# Fitting a minibinder to a Lactococcus cysteine hydrolase

Our target is a YiiX/YebB-like cysteine hydrolase of the N1pC/P60 family, from Lactococcus.

Its sequence, possibly one domain of the protein: MEKELEVMYLKLVDQEMKENKIMEKIDNLPVVPDKTERTRARHGRWTWRDGVIAVTNNGISGRWHAGIVAPQKSWVTAESSPKTGVKLQYNFEGRGKVGNHNVWQTGVKSTSVSQDWYAGHWAGRQVGKPYNYNFYRTNNRNSFYCSQLVWAAYMDVAKVNLNTSAYDIPGARAIHPSELLYNNKVQLIYRAK

Our starting minibinder, 63 residues long: QELSEAEISFLLRVLKQALRSGLRGSEEIFEARAKRADDLSEAQLRRLRRLFRAFIRMMREAR

Here is the predicted structure of the unmutated complex.
Amino acid sequence: MEKELEVMYLKLVDQEMKENKIMEKIDNLPVVPDKTERTRARHGRWTWRDGVIAVTNNGISGRWHAGIVAPQKSWVTAESSPKTGVKLQYNFEGRGKVGNHNVWQTGVKSTSVSQDWYAGHWAGRQVGKPYNYNFYRTNNRNSFYCSQLVWAAYMDVAKVNLNTSAYDIPGARAIHPSELLYNNKVQLIYRAK
Amino acid sequence: QELSEAEISFLLRVLKQALRSGLRGSEEIFEARAKRADDLSEAQLRRLRRLFRAFIRMMREAR
Repeated sequence: MEKELEVMYLKLVDQEMKENKIMEKIDNLPVVPDKTERTRARHGRWTWRDGVIAVTNNGISGRWHAGIVAPQKSWVTAESSPKTGVKLQYNFEGRGKVGNHNVWQTGVKSTSVSQDWYAGHWAGRQVGKPYNYNFYRTNNRNSFYCSQLVWAAYMDVAKVNLNTSAYDIPGARAIHPSELLYNNKVQLIYRAK
Repeated sequence: QELSEAEISFLLRVLKQALRSGLRGSEEIFEARAKRADDLSEAQLRRLRRLFRAFIRMMREAR
């Protein structure tokens, strides 16, 4: 039952993204240097700075997926997926090198470098918790879906609400990974393509 | 058991309509569409009704 409900939710979001031309809007986002970076590059540069957000449209089973750079180990992101729950994973960047898929990174505009580190650390401390199939239950801290983990990290560490209204229902939020890109509270710092 | 394209299309339409109504009249929305669904069997409609009710309950409980 839960897995079928998740599939239907994701199909609702896919329809809404098409209707609102979200991919065109993402494709037109300017790339700016990260807070600690001064070097300009056309598509930016991938960074392992803790707390930087990573998004792909090439997740497991072709899903949109999100993670956050975490300090618990070198070169890892904290991620949650149905298969693993919350885990530290390597090579998020590599997901953008296949076909028409992409990988992006964003930084939160209003936070300090220190707050970003604590958000990444917070997410890494959730390792071992299961996946959350109910995308409307975002206040849950005992289970996480991918973008909920990122949202919760910044909400709990810095009181920055990265949710948009795009996929909310009256009285409950839902956080899709594309909201971590097309969002006036973040800035795009890297795109693989 | 996987849903067919016709089943997915039907369920997406009634869910979108229910969301637009603020979840009011969700049962009436489902049943009105079900009466016109020439391409779905009674067994398919029973399964879709269970899924629709579960989705509506999930949204109401999250509120």

The site has two parts. The target's N-terminal helix offers hydrophobic L5, M8, Y9 and L12, flanked by E4, K11, Q15 and E16. Beside it lie target loops around Y136 and P170. The binder meets them with helices 1 and 3.

Every structure and effect we discuss is computed, not measured. Each variant is compared with the template, the best design so far, and every substitution is in the binder.

## 1. I8L

We begin in helix 1, where binder I8 rests against target K11. Given I8L, the binder will likely bind about as well as before. Leucine keeps that contact, as we might expect from a side chain of equal size. The template stays.

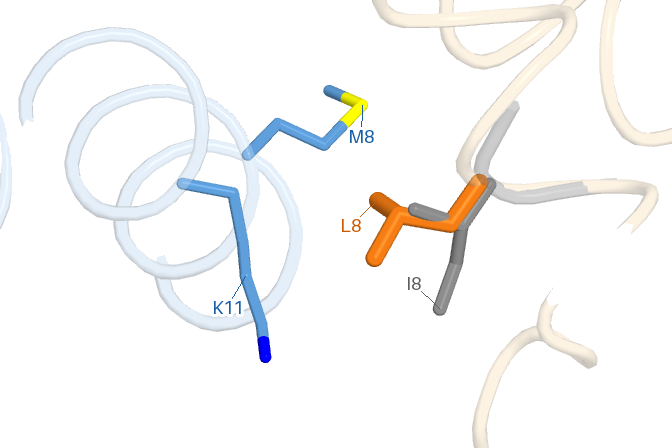
I8L near target M8 and K11, with the old side chain gray, the new one orange and target residues blue. The close-ups each come from a single predicted structure, whose polar contacts are dashed; the discussion ignores those that don't recur across predictions.

## 2. L12F and A62I

Binder L12 touches target M8, K11 and L12, while binder A62 lies on target Y136. For L12F with A62I, the model expects binding to fall. No reliable pose emerges. Both substitutions add bulk, so crowding is plausible at either position.

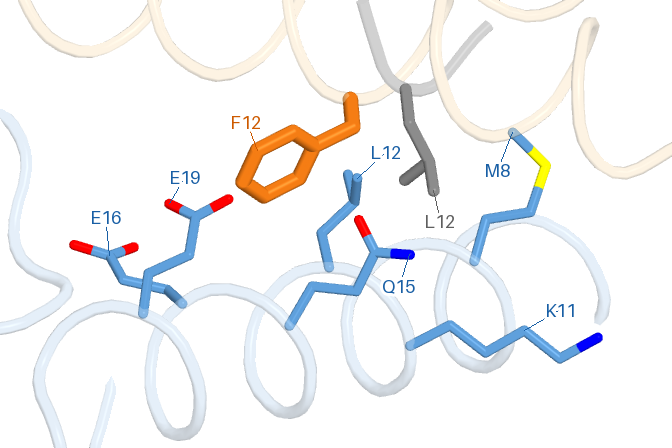
L12F with target M8, K11, L12, Q15, E16 and E19.

## 3. L15H

Binder L15 sits against target M8 and L12. The L15H form is predicted to perform worse than the template, and its placement becomes uncertain. Polar histidine probably suits these greasy neighbors poorly.

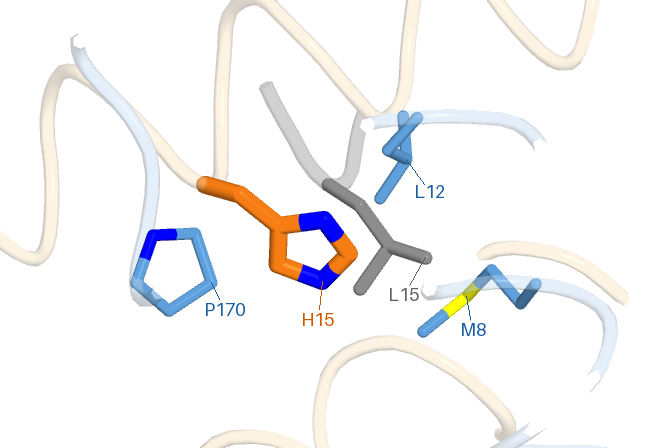
L15H with target M8, L12 and P170.

## 4. K16L and R63E

Binder K16 touches target L12 and forms a salt bridge with target E19. Binder R63 hydrogen-bonds to the backbone of target P170. Assuming the binder acquires K16L and R63E, the modelled complex will be less stable. We get no dependable structure, but losing either polar link could explain the result.

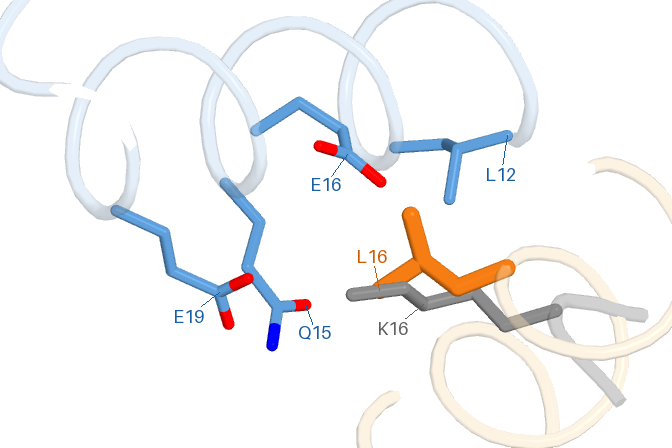
K16L with target L12, Q15, E16 and E19.

## 5. L19Q

Binder L19 only grazes target L12 and I169. L19Q makes predicted binding far stronger. The glutamine hydrogen-bonds to the backbone of target G171, and the pose shifts: binder L3 reaches target M8, binder L11 moves from target M8 to L12, and binder L12 trades target K11 for Q15. An amide can satisfy exposed backbone as leucine cannot, which probably anchors this arrangement. This is our new template.

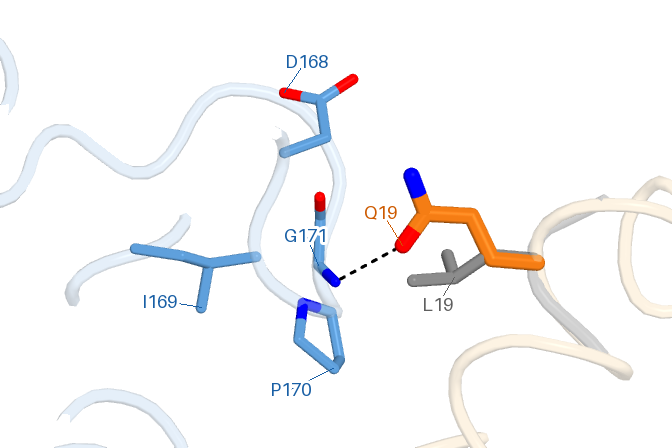
L19Q near target D168 through G171, with the old binder laid onto the new pose.

## 6. R13N and K16E

Binder R13 and K16 now form salt bridges with target E19 and E16, respectively. If the binder is given R13N and K16E, it will likely bind far worse. No convincing pose remains. Two positive charges disappear and a negative one arrives beside an acidic patch, so repulsion is a reasonable suspect.

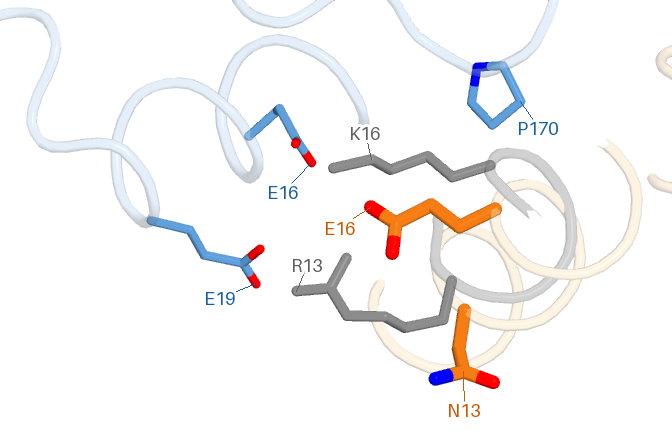
K16E and R13N with target E16, E19 and P170.

## 7. L3F, I8V and L11M

Binder L3 touches target M8, binder I8 touches target K11 and Q15, and binder L11 touches target L12. For L3F, I8V and L11M together, the model expects binding to rise.

The phenylalanine spreads across target E4, V7, M8 and K11. The valine meets target K11 and L12, and the methionine spans target M8 and L12. Binder R47 also gains a salt bridge with target E4. Broader coverage of the helix probably helps, though we cannot divide the credit. All three substitutions enter the template.

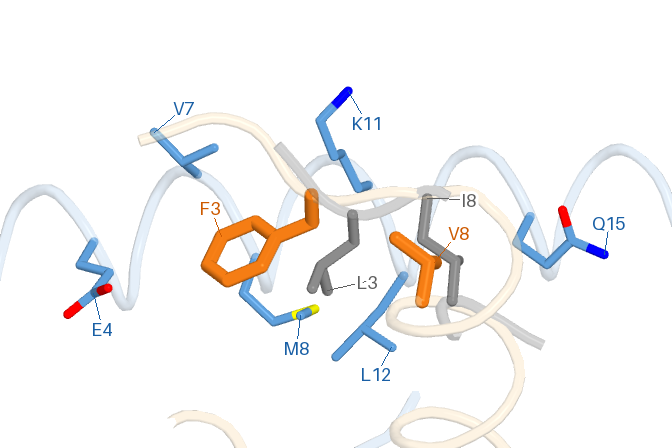
I8V and L3F with target E4, V7, M8, K11, L12 and Q15.

## 8. V8K, L48Y and A54V

Binder V8 lies against target K11 and L12, binder L48 brushes target M8, and binder A54 sits on target L5. With V8K, L48Y and A54V, the variant is predicted to perform far worse than the template. It has no trustworthy pose. The lysine may repel target K11, or the larger helix 3 residues may not fit.

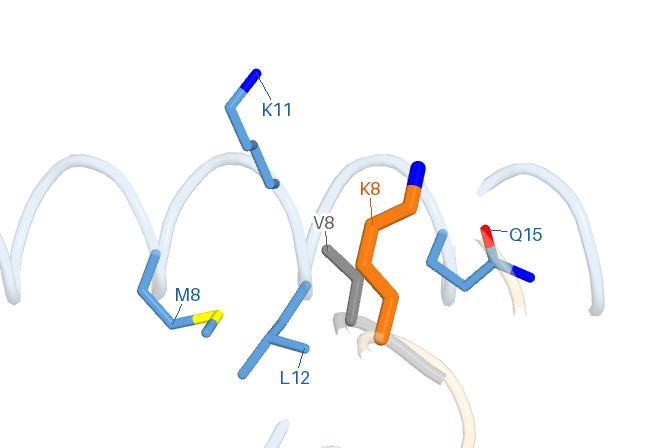
V8K with target M8, K11, L12 and Q15.

## 9. F3Q, V8T and M58R

Binder F3 and V8 cover the target helix, while binder M58 nestles among target L5, N134, F135 and Y136. Assuming the binder acquires F3Q, V8T and M58R, the modelled complex will be much less stable. The model cannot place it with confidence. All three substitutions add polarity, and burying an arginine at position 58 could be especially costly.

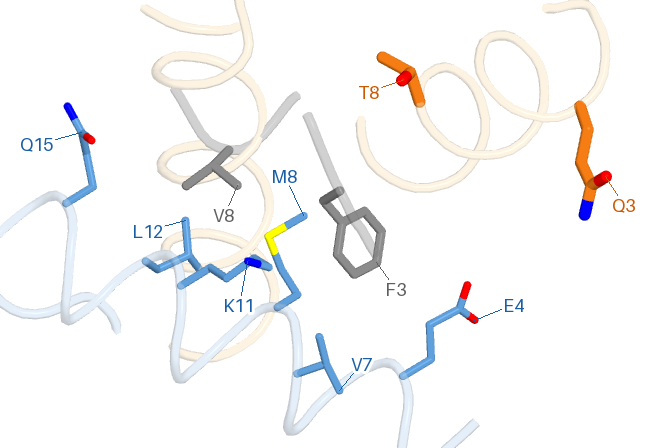
F3Q and V8T, laid onto the template's pose, with target E4, V7, M8, K11, L12 and Q15.

## 10. Q1M and S9T

Binder Q1 skims target V7, and binder S9 has no steady partner. Q1M with S9T makes little difference to predicted binding. The methionine settles on target E4 and V7, while the threonine just reaches target Q15. These contacts may be too peripheral to matter, and we keep the template.

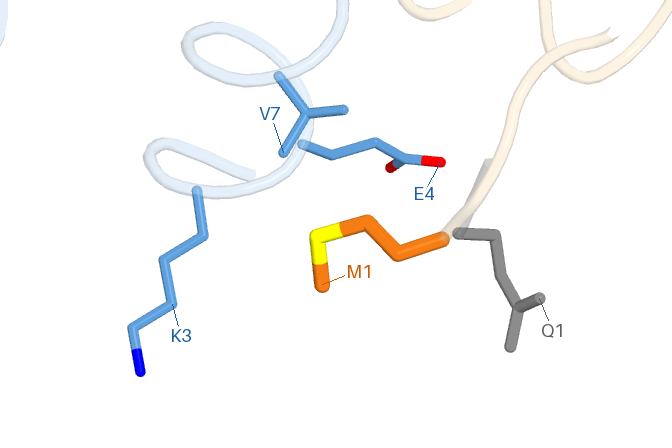
Q1M with target K3, E4 and V7.

## 11. E7L, L12D and F55M

Binder E7 grazes target M8, and binder L12 contacts target L12, Q15 and P170. Binder F55 lies among target L5, M8, Y9, L12 and Y136. Given E7L, L12D and F55M, the binder will likely bind far worse. Its position is unresolved. A charge against nonpolar surface and the loss of a central aromatic ring are both plausible causes.

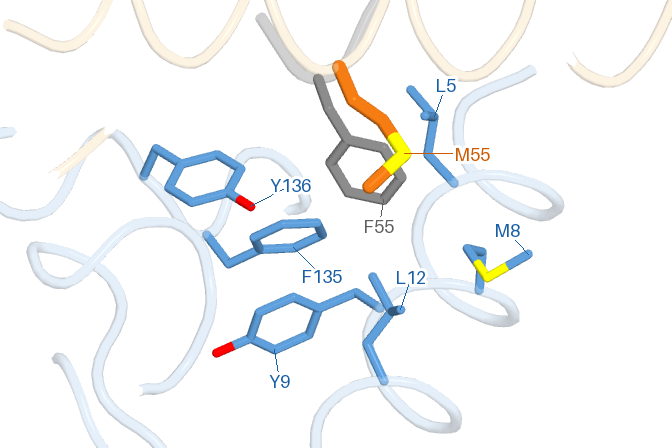
F55M, laid onto the template's pose, with target L5, M8, Y9, L12, F135 and Y136.

## 12. R13K, L15F and R50H

Binder R13 and R50 form salt bridges with target E19 and E4, and binder L15 touches target P170. For R13K, L15F and R50H, the model expects binding to hold.

Both bridges vanish, as does binder Q19's hydrogen bond to target G171. However, the phenylalanine covers target L12 and P170, and the histidine meets target M1. New packing may offset the losses. The template is unchanged.

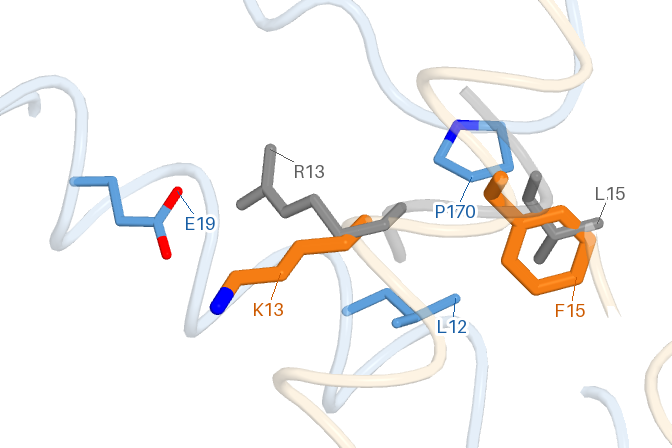
L15F and R13K with target L12, E19 and P170.

## 13. V8S

We return to binder V8, against target K11 and L12. The V8S form is predicted to perform on a par with the template, which we retain. Serine keeps only the K11 contact. This position apparently tolerates a small polar group, suggesting that V8T was not the main problem in variant 9.

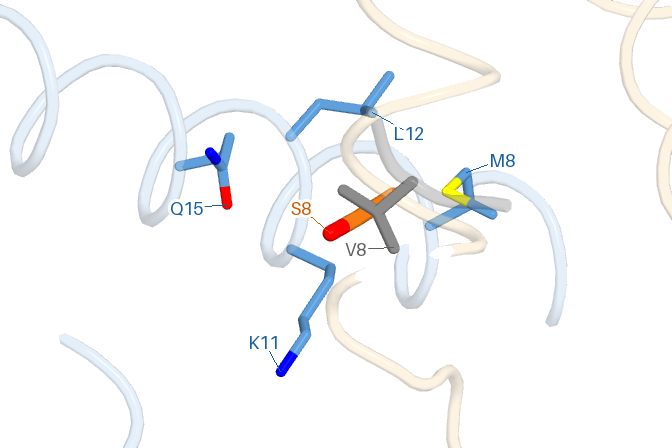
V8S with target M8, K11, L12 and Q15.

## 14. L12P, L48K and R50H

Binder L12 contacts target L12, Q15 and P170, binder L48 brushes target M8, and binder R50 pairs with target E4. Assuming the binder acquires L12P, L48K and R50H, the modelled complex will be much less stable. No clear pose survives. R50H was tolerated in variant 12, so suspicion falls on the lysine or, more readily, on proline disrupting helix 1.

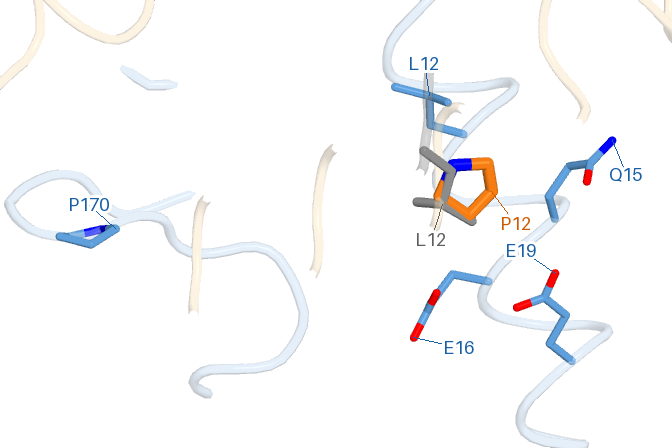
L12P with target L12, Q15, E16, E19 and P170.

## 15. Q1M and L12A

Binder Q1 skims target V7, while binder L12 still lies against target L12, Q15 and P170. Q1M with L12A makes predicted binding stronger.

The methionine rests on target E4, and the alanine only grazes leucine's former partners. Binder V8 now reaches target Q15, and binder S9 hydrogen-bonds to it, although binder R13 loses its salt bridge. A smaller residue may let helix 1 settle closer. Q1M did little in variant 10, which points toward L12A without isolating it. We carry both forward.

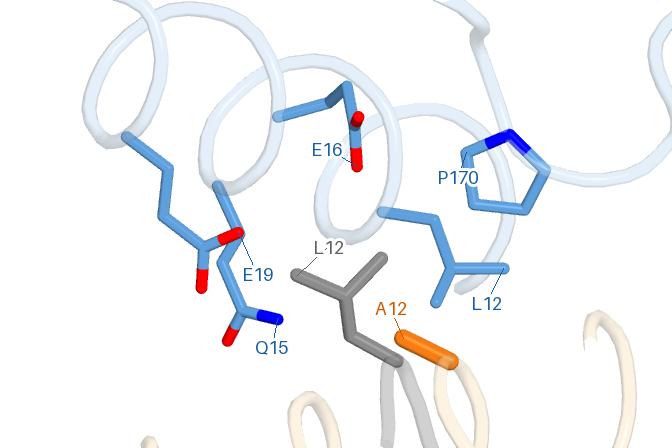
L12A with target L12, Q15, E16, E19 and P170.

## 16. S9K

Binder S9 now makes hydrogen bonds with target Q15. If the binder is given S9K, it will likely bind much as before. The lysine makes only glancing contact with that glutamine, so these bonds seem dispensable. The template stays.

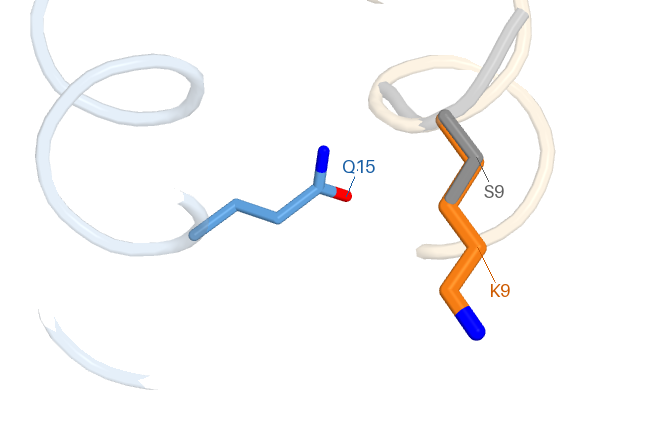
S9K with target Q15.

## 17. S9A, Q19N and F55Y

Binder S9 bonds to target Q15, binder Q19 bonds to the backbone of target G171 and A172, and binder F55 fills the hydrophobic center. For S9A, Q19N and F55Y, the model expects binding to fall sharply. No credible pose is found. Since position 9 tolerated change, the likelier causes are an asparagine too short to reach the loop or a buried tyrosine hydroxyl.

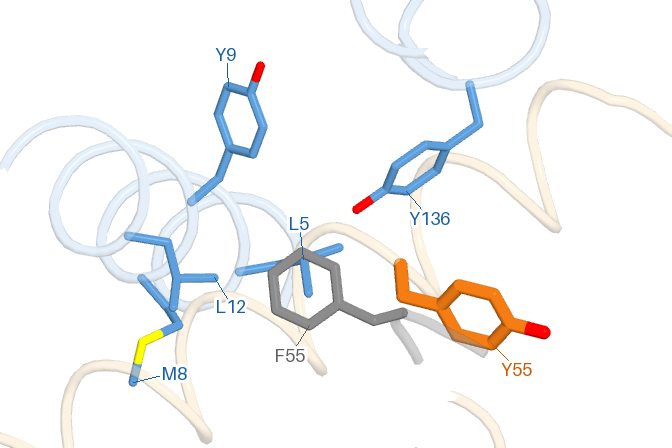
F55Y, laid onto the template's pose, with target L5, M8, Y9, L12 and Y136.

## What this target wants

Our best design is variant 15, carrying Q1M, L3F, I8V, L11M, L12A and L19Q. Its interface is confidently modelled, and its predicted binding is far better than the starting design's.

Its sequence: MEFSEAEVSFMARVLKQAQRSGLRGSEEIFEARAKRADDLSEAQLRRLRRLFRAFIRMMREAR

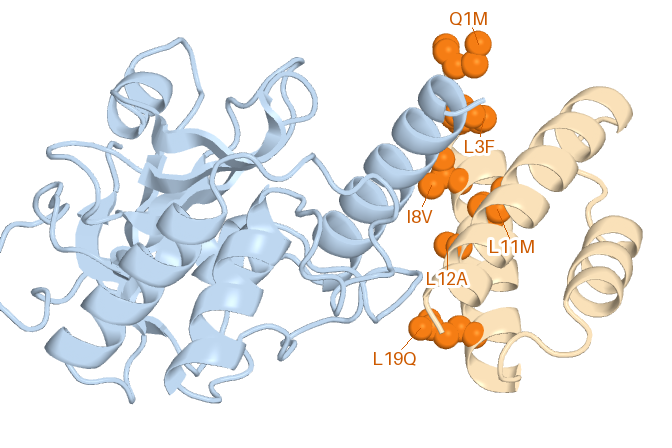
The final complex, with the target pale blue, the binder pale orange and side chains that differ from the start as orange spheres.

The predictions favor a hydrophobic center. Binder F3, M11, L51, A54 and F55 cover the target helix, while binder M58, M59 and A62 meet target Y136. At binder position 19 they favor glutamine, reaching the backbone of target G171 and A172. That is the one gain we can assign to a single substitution.

Around this center, they favor a small residue at binder position 12, a nonpolar one at 15, and positive charges at 16, 47 and 50, facing target E16 and E4. Binder positions 8 and 9 are more forgiving.

They disfavor histidine at binder position 15. With less certainty, because the substitutions came in groups, they argue against phenylalanine, aspartate or proline at 12, losing the lysine at 16, shortening Q19, replacing F55, or burying a charge at 58.